The site on this DUF4352 domain-containing protein from Crossiella poses an awkward chemical problem. It is mostly β-strand, with threonines and a few aliphatic side chains lying among charged residues, so a binder has to bury surface without stranding polar groups away from water. Our binder is a nanobody, numbered sequentially along its chain rather than by an antibody scheme.

The target sequence: MKRAAFATAVCGLTLGATGCLPALPEQHGASGQYTASVPRTAQFGQRYSWADGVSVEFSRPTTLSSPLIGPGRRGVQLTMTVSNGGSAPLRLPMTKLDGTFSERGTGRIVDAEPLVDKVGKIGISPDAPELPAGRSVHWQIGFSVSDQAGTLLVAASPEQGTKYQDVTFAGEV

The starting nanobody: QVQLQESGGGLVQAGGSLRLSCAASGSSIGGGIAGWYRQAPGKQREFVAISFGGIAFYAGSVKGRFTISRDNAKNTVYLQMNSLEPEDTAVYYCNVLKDKKQYWGQGTQVTVSA

Backbone model:
């Protein structure tokens, strides 16, 4: 027995000279009776909530420098915030993050390769403890993308293979 | 597997309007990026517009004149092109990116005469 998830988040304009989107309303997943006509999508800076109150948000991307970035590529970094408004713990090492990058000029698709840097604390620790109900966590998430302007897409779930079906977050980088 | 079919191209006088349609079959395009690219003879394919969720991005050369929209129930993407200029002459391609797979239509010719 589930019901309406009522959380509205307003994401403000990020600091910087780049074109920032205006404040965005929170996106909500339909409870239980979901039709195919309502895709699970959000923009960077916008919080997505599942019916039970678990939510995920990604910050707007910033530049990430790393020696792990190969030629013709560049790094981007986002803060992922997972908030557990549900009733059961979340197993954070089961987080799904799957990146794709679409080059704006040509439409060419490249993988958005995960960057993990233990010293710089980029990436979700495989030893992360469960996230108890009522708590939140912030992760620094890195991707390597092409050196062209384009759109980053991140398919994400706070606990892969469970009721938290993937949501695709996207934005310019 | 997604298959895309563009329609609505043709010959139009400068200042005129056309509406392109891209019908998808095989799978829903919801949750993906849908968009339009164009290629004039002898040039590289260039970005025109994309739609993801409820937002759209446009090339600077078409902003304010072109509008992308989508109808997920009809599995169709549209490009409304107003105030057409001869420089808009090109083959227009529909593109969908979903589940790490990219699909292209075969293109529809738009020709804008002076």
């Amino acid at each position: 027995m589930k019901r309406a998830a009522f959380a509205t988040a307003v994401c403000g304009l990020t600091l910087g000279a780049t074109g920032c989107l205006p404040a965005l309303p929170e996106q909500h997943g339909a409870s239980g009776q979901y039709t195919a006509s309502v895709p699970r999508t959000a923009q960077f800076g916008q919080r997505y909530s599942w019916a039970d109150g678990v939510s995920v948000e990604f910050s707007r991307p910033t530049t990430l420098s790393s020696p792990l970035i190969g030629p013709g590529r560049r790094g981007v970094q986002l803060t992922m915030t997972v908030s557990n408004g549900g009733s059961a713990p979340l197993r954070l090492p089961m987080t799904k993050l799957d990146g794709t990058f679409s080059e704006r000029g040509t439409g060419r698709i490249v993988d958005a390769e995960p960057l993990v840097d233990k010293v710089g604390k980029i990436g979700i620790s495989p030893d992360a403890p469960e996230l108890p109900a009522g708590r939140s966590v912030h992760w620094q998430i890195g991707f390597s993308v092409s050196d062209q302007a384009g759109t980053l897409l991140v398919a994400a779930s706070p606990e892969q293979g469970t009721k938290y079906q993937d949501v695709t977050f996207a934005g310019e980088v | 597997q997604v298959q895309l079919q563009e329609s609505g191209g043709g010959l139009v006088q400068a200042g005129g309007s056309l509406r392109l349609s891209c019908a998808a079959s095989g799978s829903s395009i919801g949750g993906g990026i849908a968009g339009w690219y164009r290629q004039a003879p002898g040039k590289q394919r260039e970005f025109v517009a994309i739609s993801f969720g409820g937002i759209a991005f446009y090339a600077g050369s078409v902003k304010g004149r072109f509008t992308i929209s989508r109808d997920n129930a009809k599995n169709t993407v549209y490009l409304q092109m107003n105030s057409l200029e001869p420089e808009d002459t090109a083959v227009y391609y529909c593109n969908v990116l979903k589940d790490k797979k990219q699909y292209w239509g075969q293109g529809t010719q738009v020709t804008v005469s002076a």

Every structure and outcome here comes from a computed assessment of the interface, not from measurement. Each mutant is made from the best design so far, the parent, and compared with it.

We begin with G to K at position 31, in CDR1. The starting design has no reliable placement on the target, so the glycine has no assignable partners. With this swap, the binder is predicted to grip the target worse. The placement stays uncertain and offers no explanation.

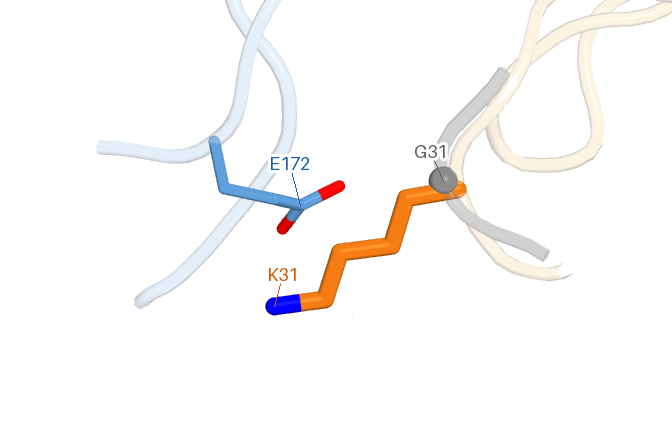
G to K at position 31 near target E172, with the old binder laid onto the new pose, the old side chain gray, the new one orange and the target blue. Throughout, dashed lines are the polar contacts of just the one model drawn; the text counts only contacts that most of the models share.

Next is F to I at position 52, in CDR2, where the contacts are equally unknown. Under this swap, predicted affinity goes down. The aromatic ring may matter, but without a settled complex that is a guess.

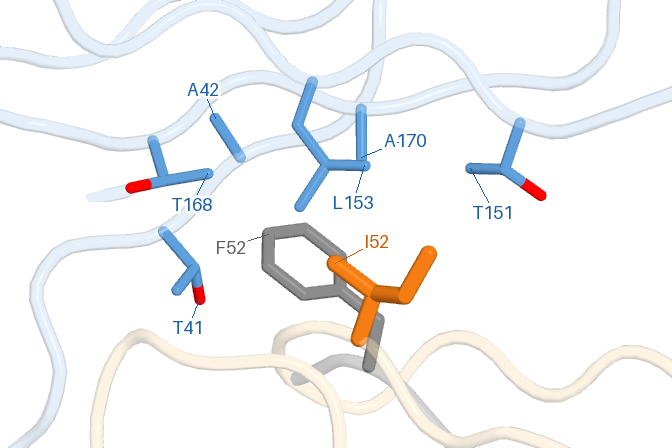
F to I at position 52, with target T41, L153, T168 and A170.

A double mutant combines G to A at position 30 with F to L at position 52, neither with known partners. The pair weakens the modelled interaction. The binding mode remains unresolved, and we cannot divide the blame.

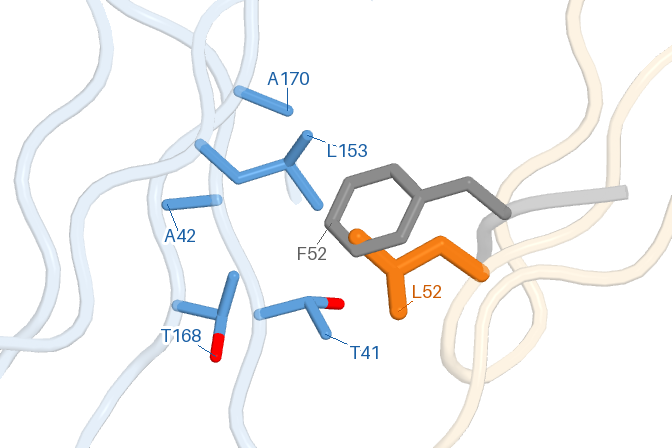
F to L at position 52, with target T41, L153, T168 and A170.

I to G at position 33 removes a CDR1 side chain whose partners are also undefined. In silico, affinity declines relative to the parent, which is still the starting design. No dependable pose emerges, though lost hydrophobic bulk or a floppier loop could be responsible.

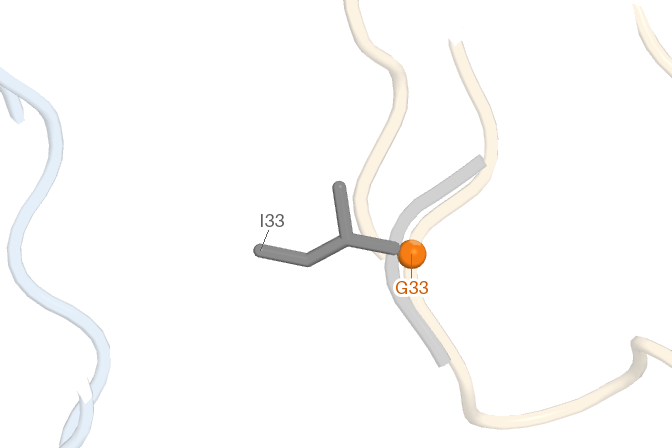
I to G at position 33, with the old binder laid onto the new pose and no target residue near enough to draw.

In CDR3, L to Y at position 97 replaces another residue we cannot place. Computed affinity moves upward, and this mutant becomes the parent. There is now a credible complex, with Y97 resting against target T100 and I109. The broad ring probably covers that patch better than leucine can.

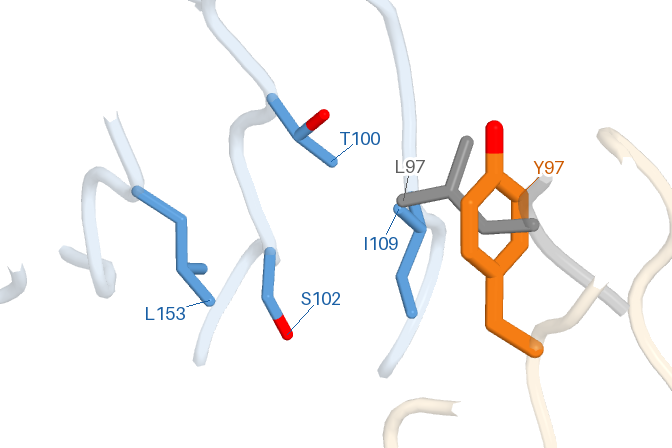
L to Y at position 97, with target T100, S102, I109 and L153.

G to L at position 30 adds a side chain where glycine makes no lasting contact. With it, the binder is predicted to grip better, and the swap is kept. L30 reaches target A36 and S37, plausibly burying more surface. Elsewhere, binder I55 picks up target A170, while binder F47 loses a backbone hydrogen bond to target R104 and binder I50 eases off target T151.

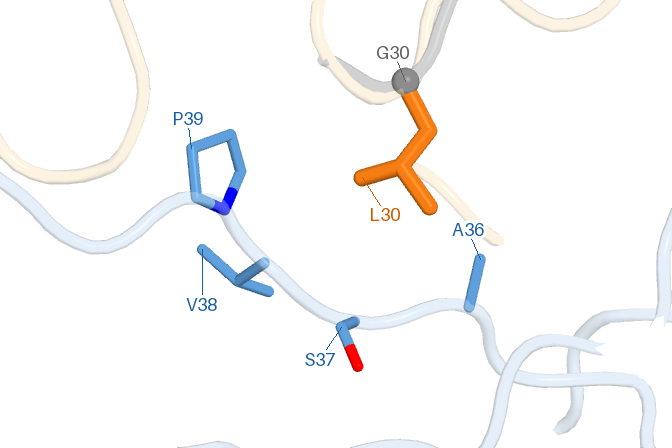
G to L at position 30 beside target A36 through P39, with the old binder laid onto the new pose.

I to Q at position 50 changes a CDR2 residue that only grazes target S102 and T151. Under this swap, predicted affinity goes down sharply. The glutamine does hydrogen-bond to S102, but that presumably fails to repay the cost of desolvating an amide.

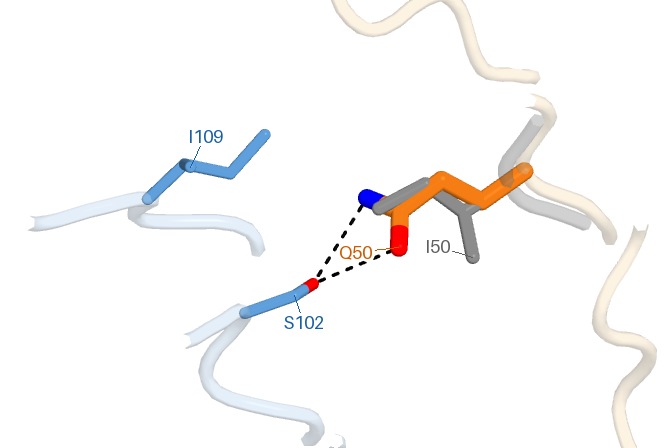
I to Q at position 50 near target S102 and I109, with the old binder laid onto the new pose.

Q to E at position 102 alters a CDR3 residue that lies against target I109 and hydrogen-bonds to the backbone of target G107 and I109. The swap greatly weakens the modelled interaction, and the pose becomes uncertain. Glutamate has nearly the same shape but cannot donate to a backbone carbonyl, which is the likely trouble.

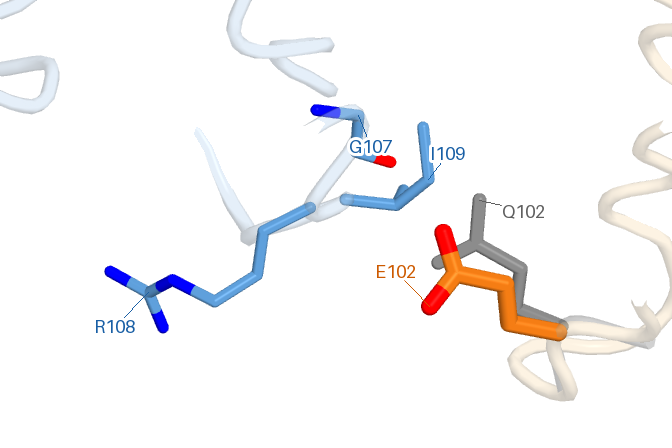
Q to E at position 102, with target G107, R108 and I109.

G to D at position 53 comes together with F to L at position 57. The glycine skims target V38, P39 and T41, while the phenylalanine covers target T151 and A170 through E172. In silico, affinity falls far below the parent's, and no clear pose survives. Either a crowded carboxylate or the missing ring could account for it.

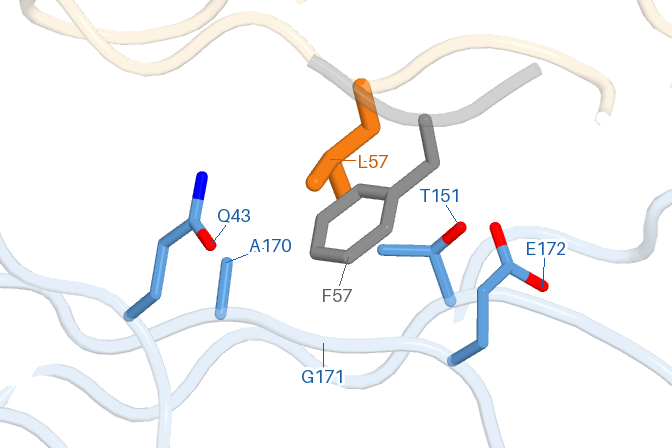
F to L at position 57, with target Q43, T151 and A170 through E172.

Another pair is F to H at position 52 and N to H at position 95. F52 sits on target P39, T41, L153 and T168, and N95, in CDR3, brushes target G107. Computed affinity moves steeply downward, leaving the binder without a definite placement. Histidine may be too polar for the patch under F52, though added bulk at 95 could also contribute.

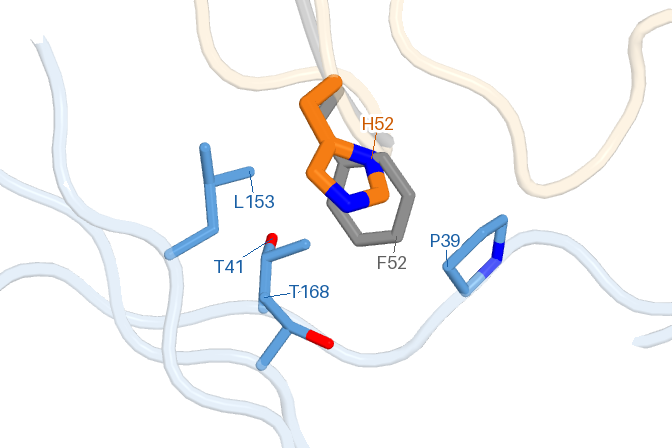
F to H at position 52 among target P39, T41, L153 and T168, with the mutant laid onto the parent's pose.

I to T at position 55 changes the CDR2 residue touching target T41 and A170. With threonine, the binder is expected to grip far worse, and its position is no longer well defined. The swap keeps the β-branch but shortens the side chain and adds a hydroxyl, suggesting that nonpolar bulk matters here.

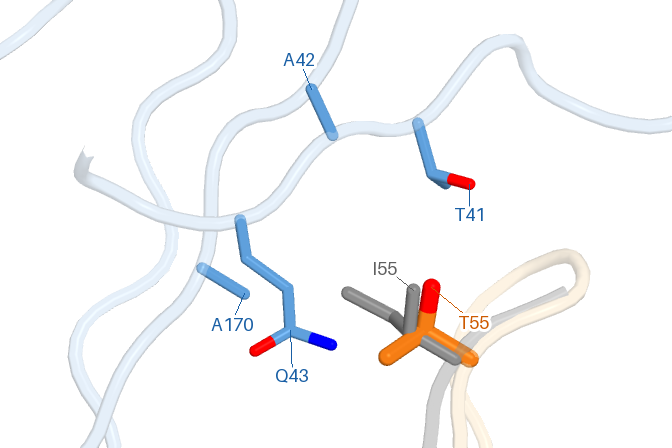
I to T at position 55 near target T41, A42, Q43 and A170, with the mutant laid onto the parent's pose.

Y to K at position 97 replaces the ring lying on target T100 and I109. Predicted affinity goes down a long way, and the complex loses definition. As with the original leucine, a side chain without a flat face seems a poor match, and lysine also brings a charge.

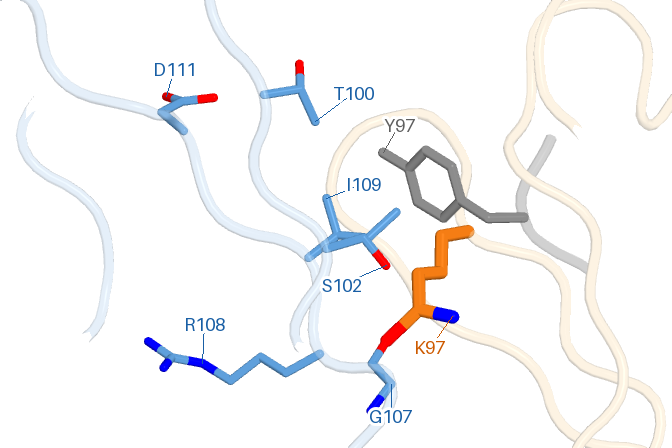
Y to K at position 97, with target T100, I109 and D111 among the residues drawn.

I to L at position 55 revisits the contact with target T41 and A170. This swap strengthens the modelled interaction and is carried forward. L55 meets target T41 and A42, while binder L30 gains target V38. Read alongside threonine, this suggests the site wants a hydrophobe and prefers its branch farther from the backbone.

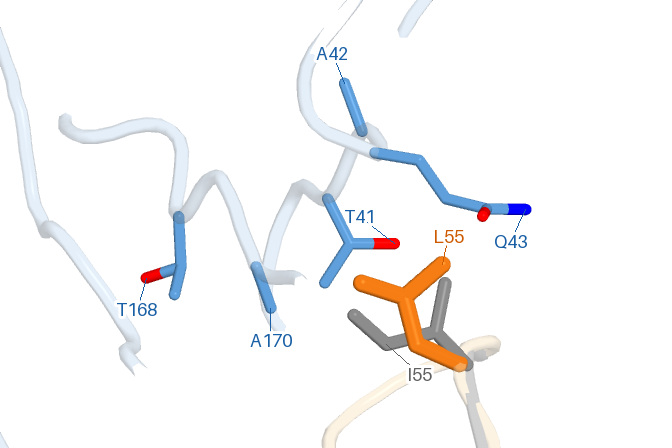
I to L at position 55, with target T41, A42, Q43, T168 and A170.

Y to H at position 58 concerns a CDR2 residue in glancing contact with target R104 and E172. In silico, affinity is on par with the parent's, and the tyrosine stays. Histidine makes no persistent contact, so this position is probably peripheral.

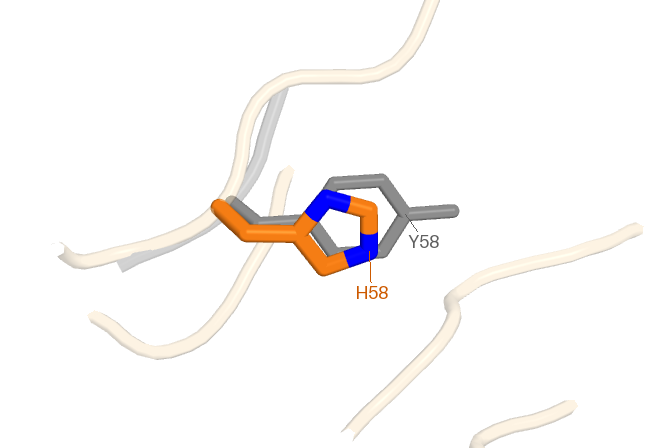
Y to H at position 58, with no target residue close enough to draw.

G to D at position 54 is paired with N to L at position 95. The glycine just reaches target T41, and the asparagine lightly touches target G107 and I109. Computed affinity moves upward, and both swaps are kept. The new residues make the same faint contacts, but binder framework Y37 now leans on target R104 and hydrogen-bonds to the backbone of target E103 and R104. The benefit may come from a subtle reseating, which we cannot credit to either swap alone.

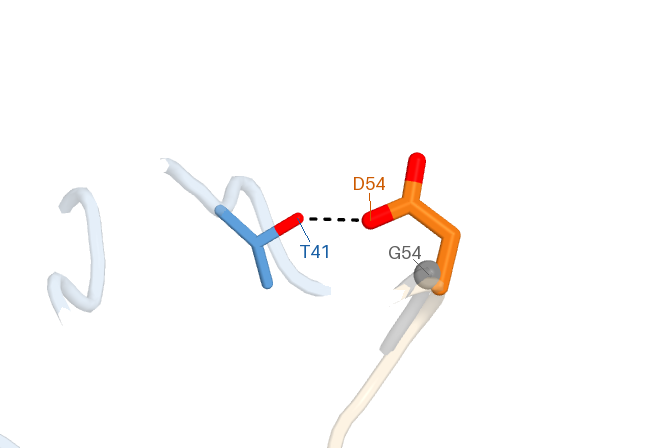
G to D at position 54, with target T41.

F to I at position 52 now recurs in a parent whose ring lies across target P39, T41, L153 and T168. With isoleucine, the binder is predicted to grip far worse, so phenylalanine stays. I52 holds only L153, and a new contact between binder L55 and target Q43 does not compensate. The ring apparently spans a patch too wide for the smaller side chain.

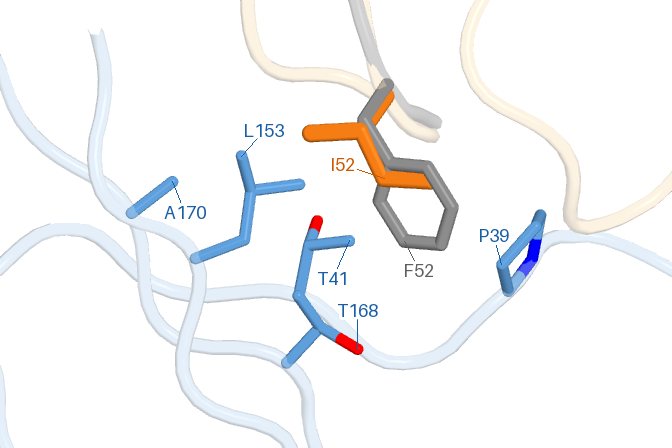
F to I at position 52, with target P39, T41, L153, T168 and A170.

The best design therefore carries L30, D54, L55, L95 and Y97. It has a confidently modelled interface and is predicted to bind far better than the starting nanobody.

Its sequence: QVQLQESGGGLVQAGGSLRLSCAASGSSILGGIAGWYRQAPGKQREFVAISFGDLAFYAGSVKGRFTISRDNAKNTVYLQMNSLEPEDTAVYYCLVYKDKKQYWGQGTQVTVSA

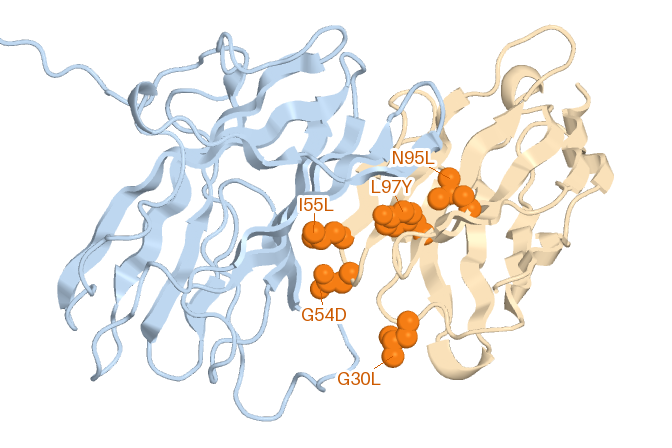
The whole final complex, with the target pale blue, the binder pale orange and the side chains that differ from the start as orange spheres.

What the predictions favor on this target is a set of aromatic faces laid across its strands. Binder F52 covers target P39, T41, L153 and T168, and binder Y97 covers target I109. Binder F57 lies over target T151 and A170 through E172, although its ring is never tested alone. Around these, the predictions favor aliphatic side chains: leucine at 30 and 55, and isoleucine at 50 and at 33, which in the final model meets target I109 and L153. D54 and L95 are supported only as a pair.

The polar contacts go largely to the target's backbone, from binder Y37 and the neutral amide of binder Q102, with a salt bridge between binder K100 and target D111. Of these, only Q102 is tested by a swap. The predictions argue against shrinking the rings at 52 and 97, putting polar side chains at 50 or 55, and introducing charge at 97 or 102.